# An antibody Fv against a thioredoxin-like protein

The starting design is an antibody Fv that sits across two oppositely charged patches of a thioredoxin-like protein. Every structure and effect described here comes from computer prediction, not measurement.

Target sequence: MSYMLPHLHNGWQVDQAILSEEDRAIVIRFGHDWDPTCMKMDEVLYSIAEKVKNFAVIYLVDITEVPDFNKMYELYDPCTVMFFFRNKHIMIDLGTGNNNKINWTMEDKQEMIDIVETVYRGARKGRGLVVSPKDYSTKYRY

Starting design, numbered sequentially along each chain: VH: QITLKESGPTLVKPTQTLTLTCTVSGFSLTEYRVNWIRQPPGKALEWLGVIKRKGTPKYNAAFMSRLTITKDNSKNQVVLTMNNMDPVDTATYYCARGLDSDNYLIFAYWGQGTLVTVSS VL: DIQMTQSPSSLSASVGDRVTITCKASQDIKDDLAWYQQKPGKAPKLLIYDASLRATGVPDRFSGSGYGTDFTFTISSLQPEDIATYFCQQTYIYPATFGQGTKLEIK

Backbone model:
């Protein structure tokens, strides 16, 4: 499934991808295609890509190939998903205590769609922080 | 003061190309999008497309094969070109701007519109 | 594309009446809904956005409500100058799509 999603191969491509969209959220999975946690996340991301294409675009980044963001975004987990809109990192309050990223495997496709939609709607209205429609504090405490 | 004004021909023959110019004032085309929207007589408004701040257009899929939207930031002009006009394309054509740079789908500012008639 | 359906298509009311127009979206658009007034030969004028927020300079008699797919626009006390066509628009996603309009006449 990971091979079916577009990959970014250097820091410049990541920067250009984040800059490229004025209408859509940029969803980036940082990790490795071979990592079991990423494989599960990538299956979800691939399955929703067509459904969210009108308001989001999804990219995969290997954190060894592209180390440029590792310290800045604290990319030390096996799988990390982050959101960007119009060249800004968009934070999301998931109830976990970490508003910067999703660093666990989100297995529910509709929940991921709802999160991406929430990011899109809030970000296009100028918000740098949105609130997740579902609270994850009882499952994935940070 | 924010204004938009459409200009161009009011009569076009079938198969000809329509070119309309939207001249804007009171805001910069480097900061705001400009949309083209038309209204056939007695019918609903139809969104045709938009030219975004960086110069990238987005078109309504129903029209995209024959639409081109461009702009000149220094001249404050946005240009609509629509090929292969047909009598069903007879409409009042508007250019419009969003409420602000973030709320760009809420059309707060409209030009007066120009009626384009397509007939033999 | 998201379809917007208005009801009624036309409406006749007396000065001072409460007027209600409805708009239904073909999918959940949250509160991303605008209402416009259009007088004959004129460009549309934005009245309401985000389902319930009045645009600058719009009189208090104009209001809107709704969430999801079902939306309502209300004129609390109809005035003679309110003769116009009113229509909704989803502001959720491109392409922007509009209701077919409700023509309001005064008896």
């Amino acid at each position: 499934m990971s091979y079916m999603l577009p990959h970014l191969h250097n820091g410049w491509q990541v920067d250009q991808a984040i800059l490229s969209e004025e209408d859509r959220a940029i969803v980036i999975r940082f990790g490795h295609d071979w990592d079991p946690t990423c494989m599960k996340m990538d299956e979800v991301l691939y399955s929703i890509a067509e459904k969210v294409k009108n308001f989001a675009v999804i990219y995969l980044v290997d954190i060894t190939e592209v180390p440029d963001f590792n310290k800045m975004y604290e990319l030390y987990d096996p799988c990390t998903v982050m959101f960007f809109f119009r060249n800004k990192h968009i934070m999301i309050d998931l109830g976990t205590g970490n508003n910067n990223k999703i660093n666990w495997t989100m297995e529910d496709k509709q929940e991921m769609i709802d999160i991406v939609e929430t990011v899109y709607r809030g970000a296009r209205k100028g918000r740098g922080l949105v609130v997740s429609p579902k609270d994850y504090s009882t499952k994935y405490r940070y | 003061q924010i204004t938009l004004k459409e200009s161009g021909p009011t009569l076009v023959k079938p198969t000809q190309t329509l070119t309309l110019t939207c001249t804007v004032s009171g805001f910069s085309l480097t900061e705001y999008r400009v949309n083209w929207i038309r209204q056939p007589p007695g019918k609903a408004l139809e969104w045709l497309g938009v030219i975004k701040r960086k110069g990238t257009p987005k078109y309504n899929a129903a029209f995209m094969s024959r639409l081109t939207i461009t702009k000149d930031n220094s001249k404050n002009q946005v240009v609509l070109t629509m090929n292969n006009m047909d009598p069903v394309d007879t409409a009042t054509y508007y250019c419009a701007r969003g409420l602000d740079s973030d709320n760009y789908l809420i059309f707060a500012y409209w030009g007066q519109g120009t009626l384009v008639t397509v007939s033999s | 594309d998201i379809q917007m359906t208005q009801s009624p298509s036309s409406l006749s009311a007396s000065v001072g009446d409460r007027v209600t127009i409805t708009c239904k979206a073909s999918q959940d658009i949250k509160d991303d809904l605008a209402w416009y007034q259009q007088k004959p030969g004129k460009a549309p004028k934005l009245l309401i956005y985000d389902a319930s927020l009045r645009a600058t300079g719009v009189p208090d008699r104009f209001s809107g409500s709704g969430y999801g797919t079902d939306f309502t626009f209300t004129i609390s006390s109809l005035q003679p100058e309110d003769i116009a066509t009113y229509f909704c628009q989803q502001t959720y996603i491109y392409p922007a799509t509009f209701g077919q309009g409700t023509k309001l006449e005064i008896k």

Heavy-chain Arg33, Lys52, Arg53 and Lys54 gather around the target's acidic loop at Glu22 and Asp23, while CDR-H3 reaches target Arg86. Light-chain Asp31, Asp32 and Asp50 face a basic target helix carrying Arg121, Arg124 and Lys125.

## The charged patches

What happens with glycine in place of heavy-chain Asp102? The candidate is a poorer predicted binder and is set aside. This CDR-H3 aspartate forms a salt bridge with target Arg86 and rests against Lys125 and Gly126. Glycine has no side chain to do either, a plausible cost, though the new pose is too uncertain to tell.

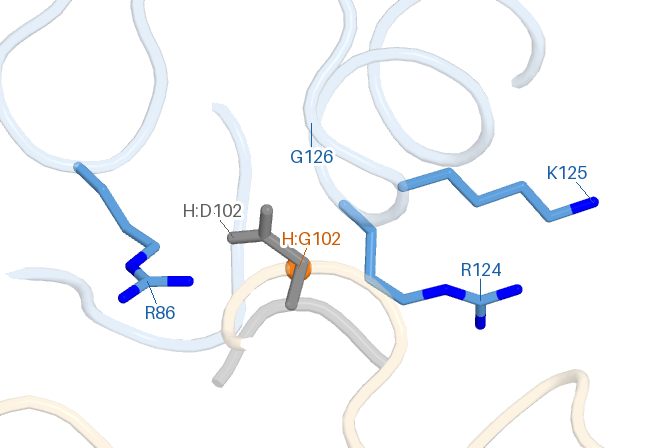
Glycine in place of heavy-chain Asp102 near target Arg86 and Lys125, with the old residue gray, the new orange and the target's blue. The close-ups each come from a single predicted structure, whose polar contacts are dashed; the text follows the consensus of the predictions, so the two can differ.

How does the light chain fare with serine in place of Asp32 and isoleucine in place of Tyr94? The pair is predicted to impair binding greatly, so the start remains the running best. Asp32 bridges to target Arg121, Arg124 and Lys125, and Tyr94 lies against target Asp23. No reliable pose emerges, and the two effects cannot be separated.

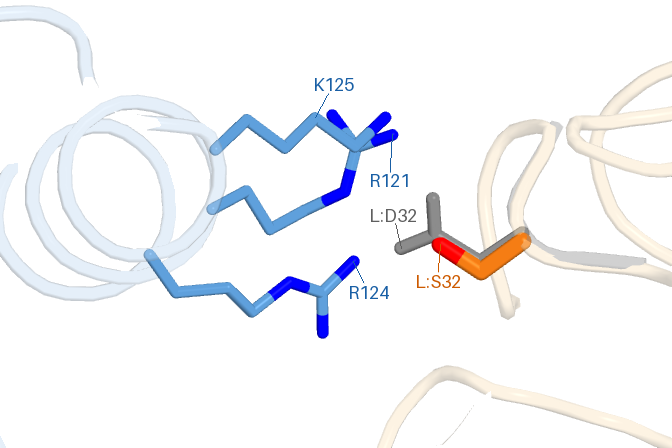
Serine in place of light-chain Asp32, laid onto the earlier pose beside target Arg121, Arg124 and Lys125.

What about phenylalanine in place of both heavy-chain Arg33 and Tyr104? This candidate is a better predicted binder and becomes the running best. In CDR-H1, Phe33 gives up arginine's salt bridges to target Glu22 and Asp23 and lies against both residues. In CDR-H3, Phe104 settles against target Asp23, Arg86 and Arg124, which tyrosine only grazes. Closer packing may explain the gain, but neither mutation can be credited alone.

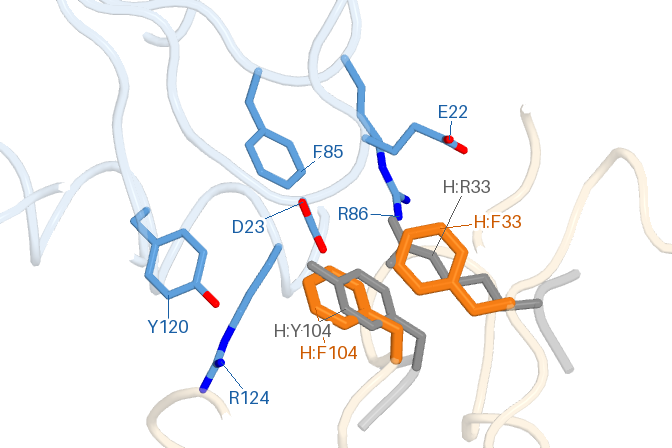
Phenylalanine in place of heavy-chain Arg33 and Tyr104, with target Glu22, Asp23, Arg86 and Arg124.

And lysine in place of heavy-chain Phe33? It makes a far poorer predicted binder, so phenylalanine stays. Lysine pairs with target Asp23 but loses the ring's packing and brings positive charge near target Arg86, which probably repels it. Heavy-chain Lys54 also stops resting on target Glu22.

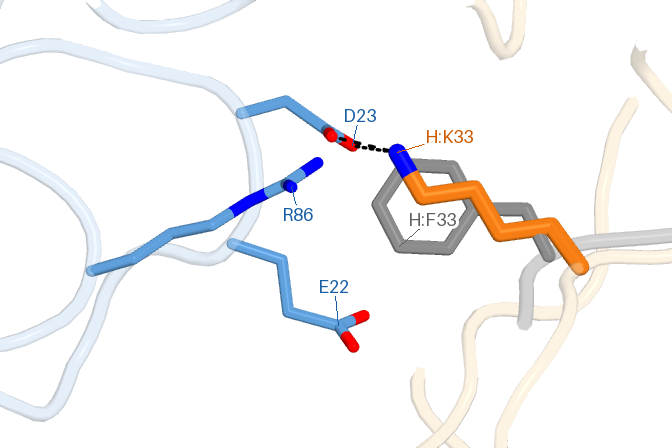
Lysine in place of heavy-chain Phe33, with target Glu22, Asp23 and Arg86.

## The light chain along the helix

What does glutamate do in place of light-chain Asp32? It is predicted to impair binding and is dropped. This CDR-L1 position keeps its salt bridges to target Arg121 and Arg124, but both it and light-chain Asp31 lose theirs to Lys125. Although light-chain Tyr94 gains a backbone hydrogen bond to target Asn54, the longer acid seems to fit the charged cluster less well.

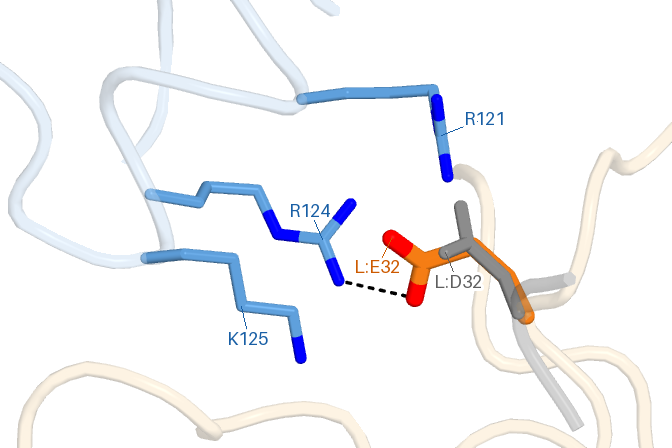
Glutamate in place of light-chain Asp32, with target Arg121, Arg124 and Lys125.

How does asparagine compare in place of light-chain Tyr92? The result is a far poorer predicted binder, and tyrosine stays. From CDR-L3, it lies against target Glu117 and Arg121, hydrogen-bonding to Glu117 and, through its backbone, to Arg124. Asparagine may be too small to cover that surface, but its pose is uncertain.

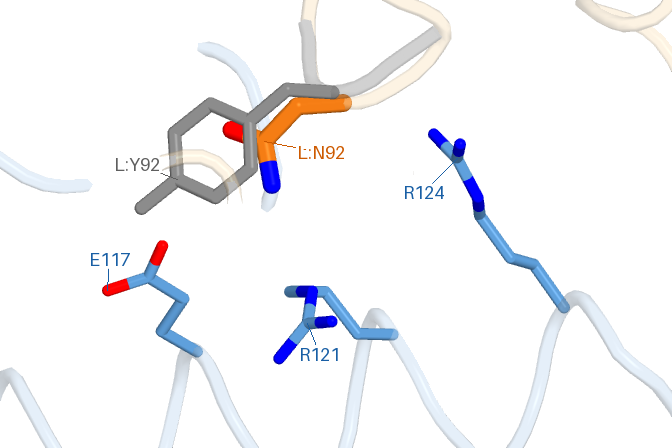
Asparagine in place of light-chain Tyr92, with target Glu117, Arg121 and Arg124.

## Around CDR-H2 and CDR-H3

What if the heavy chain takes glutamate in place of Lys58 and arginine in place of Ser101? Together they are predicted to impair binding severely, and neither is kept. Lys58 skims target Asp23, while the Ser101 backbone hydrogen-bonds to target Arg86. Each mutation could bring like charges together, though without a dependable pose that remains a guess.

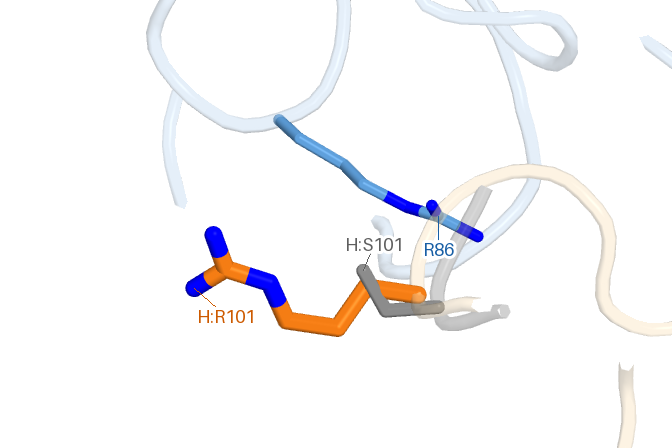
Arginine in place of heavy-chain Ser101, with target Arg86.

What follows from glycine in place of heavy-chain Asn103? Predicted binding is about the same, and the running best keeps asparagine. Its backbone hydrogen bond to the backbone of target Arg124 fades to a faint contact, suggesting that this bond contributes little.

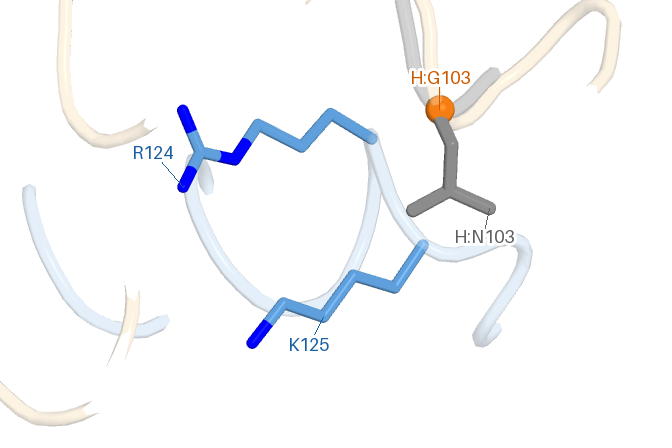
Glycine in place of heavy-chain Asn103, with target Arg124 and Lys125.

And proline in place of heavy-chain Gly98? The mutation is predicted to improve binding and joins the running best. Neither residue, at the base of CDR-H3, makes lasting contact with the target, so contacts do not explain the gain. Proline may stiffen the loop in a useful shape.

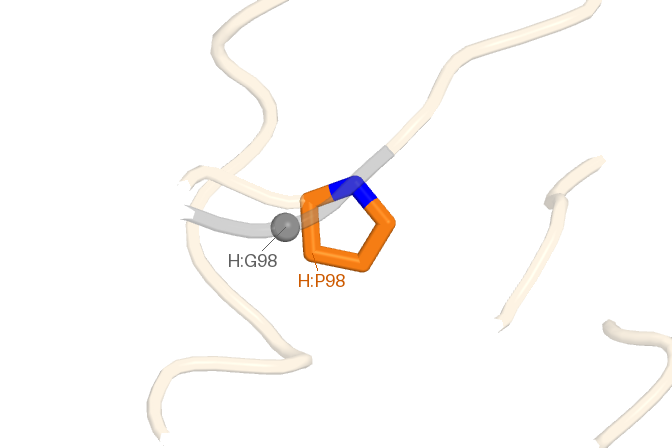
Proline in place of heavy-chain Gly98, with no target residue near enough to draw.

How does isoleucine fare in place of heavy-chain Lys54? Predicted binding hardly changes, so lysine stays. This CDR-H2 position trades a hydrogen bond to the backbone of target Leu19 for contact with Ser20, while keeping its packing and backbone hydrogen bond with Glu22. The positive charge appears dispensable.

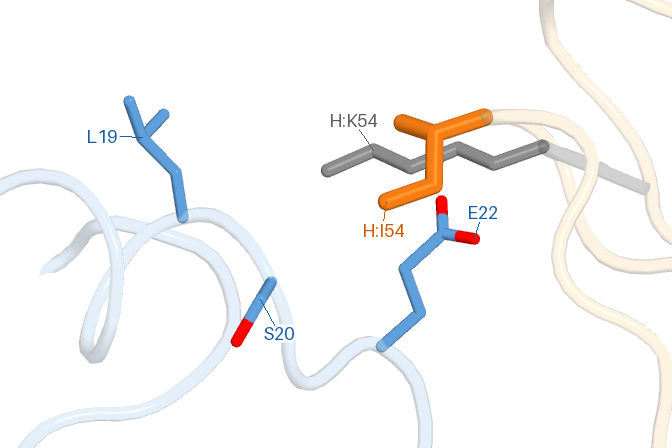
Isoleucine in place of heavy-chain Lys54, with target Leu19, Ser20 and Glu22.

What about tyrosine in place of heavy-chain Lys52, with asparagine in place of heavy-chain Phe104? This candidate is a far poorer predicted binder and is discarded. Tyr52 touches target Glu22 and Asp23 but lacks lysine's salt bridge to Asp23, and Asn104 loses the ring's contacts with target Asp23 and Arg124. Salt bridges from heavy-chain Lys58 to target Asp23 and from light-chain Lys30 to target Glu117 also disappear. Either mutation, or both, could be responsible.

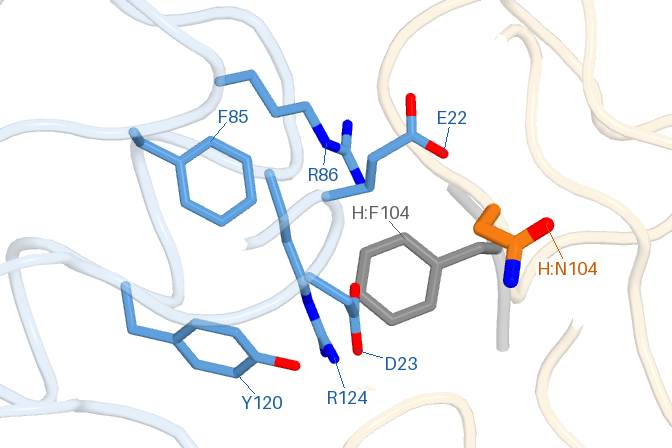
Asparagine in place of heavy-chain Phe104, with target Asp23, Arg86 and Arg124.

What does histidine do in place of heavy-chain Asp102? It gives a better predicted binder, the new running best. The salt bridge to target Arg86 goes, but histidine lies against target Lys125 and Gly126, whereas aspartate by now rests only on Lys125. Fit at the end of the helix may matter more here than negative charge.

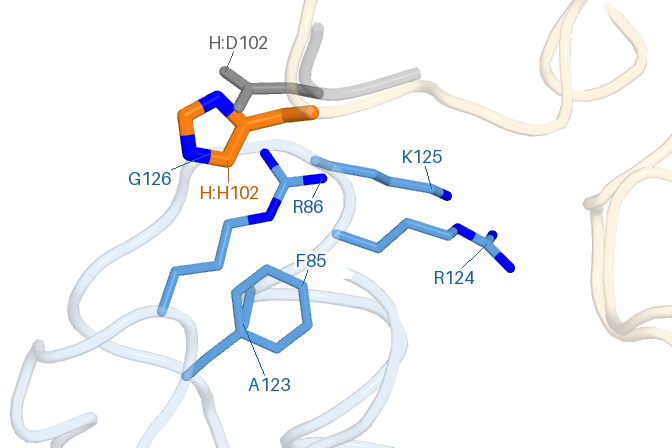
Histidine in place of heavy-chain Asp102, with target Arg86, Lys125 and Gly126.

## The light-chain loops and neighboring CDR-H3

What happens with proline in place of light-chain Asp50? The mutation is predicted to impair binding sharply, so aspartate stays. CDR-L2 loses its salt bridge to target Lys125, and proline finds no stable contact. Heavy-chain His102 also slips off Lys125, and light-chain Lys30 loses its bridge to target Glu117. New contacts elsewhere with target Asp23 apparently cannot compensate.

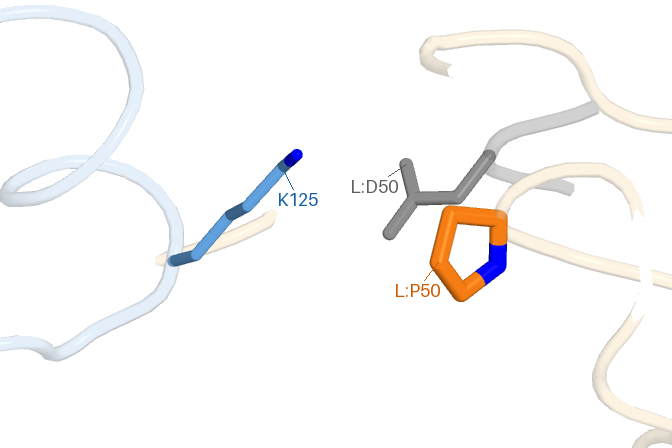
Proline in place of light-chain Asp50, with target Lys125.

And aspartate in place of light-chain Tyr94? A far poorer predicted binder results, and tyrosine is retained. Its ring rests on target Asp23, whereas aspartate holds no lasting contact, perhaps because it is shorter and the two acids repel. CDR-H3 contacts shift too, with heavy-chain His102 and Asn103 taking over from Phe104 against target Arg124.

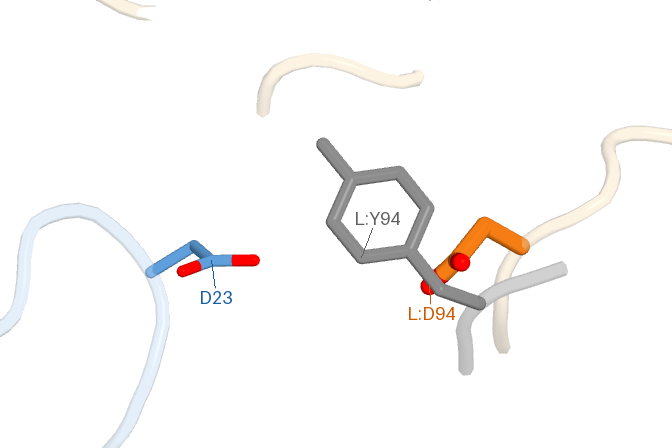
Aspartate in place of light-chain Tyr94, with target Asp23.

How does glutamine compare in place of light-chain Asp32? It is predicted to impair binding greatly and is not kept. Glutamine touches target Arg121 and hydrogen-bonds to Arg124, but cannot form aspartate's salt bridges. Light-chain Lys30 and Asp31 also lose bridges, to target Glu117 and Arg121 respectively. Alongside the glutamate result, this suggests that both charge and length matter.

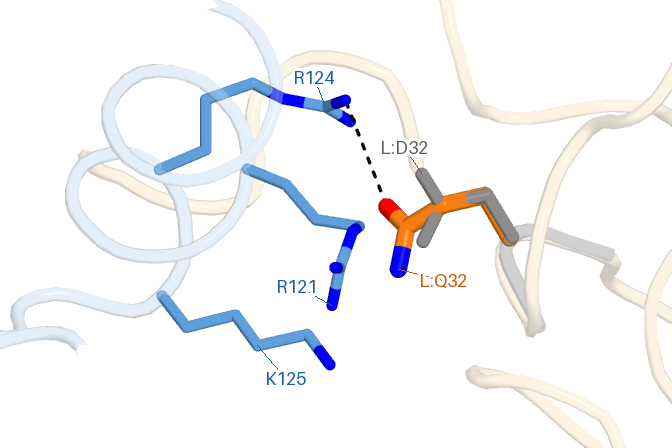
Glutamine in place of light-chain Asp32, with target Arg121, Arg124 and Lys125.

What about valine in place of heavy-chain His102? The candidate is a poorer predicted binder, so histidine stays. Valine leans on target Arg124 instead of Lys125 and Gly126. Like glycine, it may lack the reach to cover the end of the helix.

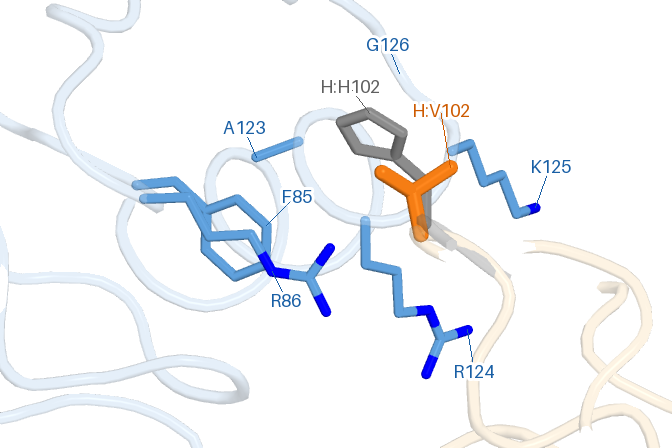
Valine in place of heavy-chain His102, with target Arg124, Lys125 and Gly126.

## The whole interface

The best design overall carries heavy-chain Phe33, Pro98, His102 and Phe104 with the starting light chain. It is a far better predicted binder than the start, with a confidently modelled interface.

Final sequence: VH: QITLKESGPTLVKPTQTLTLTCTVSGFSLTEYFVNWIRQPPGKALEWLGVIKRKGTPKYNAAFMSRLTITKDNSKNQVVLTMNNMDPVDTATYYCARPLDSHNFLIFAYWGQGTLVTVSS VL: DIQMTQSPSSLSASVGDRVTITCKASQDIKDDLAWYQQKPGKAPKLLIYDASLRATGVPDRFSGSGYGTDFTFTISSLQPEDIATYFCQQTYIYPATFGQGTKLEIK

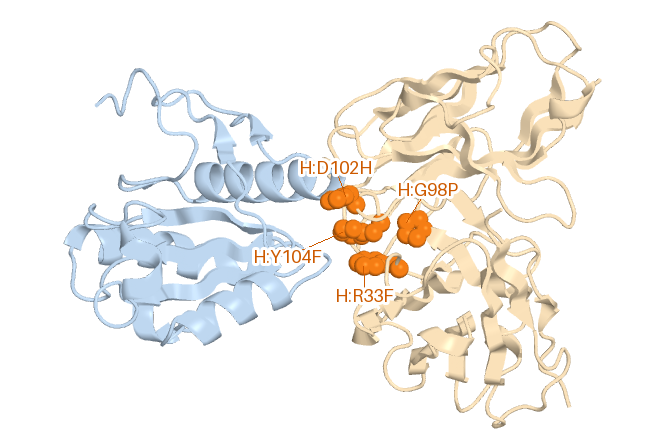
The final complex, with the target pale blue, the binder pale orange and side chains that differ from the start as orange spheres.

Along the target's basic helix, the predictions favor light-chain aspartates at 32 and 50, with Tyr92 covering target Glu117 and Arg121. Around the acidic loop, they favor aromatic rings: heavy-chain Phe33 and Phe104, which arrive as a pair, and light-chain Tyr94. Heavy-chain Lys52 and Lys58 add salt bridges to target Asp23, though neither is tested alone. In CDR-H3, proline is preferred at 98 and histidine at 102, while heavy-chain positions 54 and 103 tolerate the substitutions tried.

The predictions argue against neutralizing or lengthening light-chain Asp32, putting proline at light-chain 50, or exchanging the interface rings for small polar side chains. They also disfavor placing a charge beside its like, as with lysine at heavy-chain 33 near target Arg86, or aspartate at light-chain 94 near target Asp23.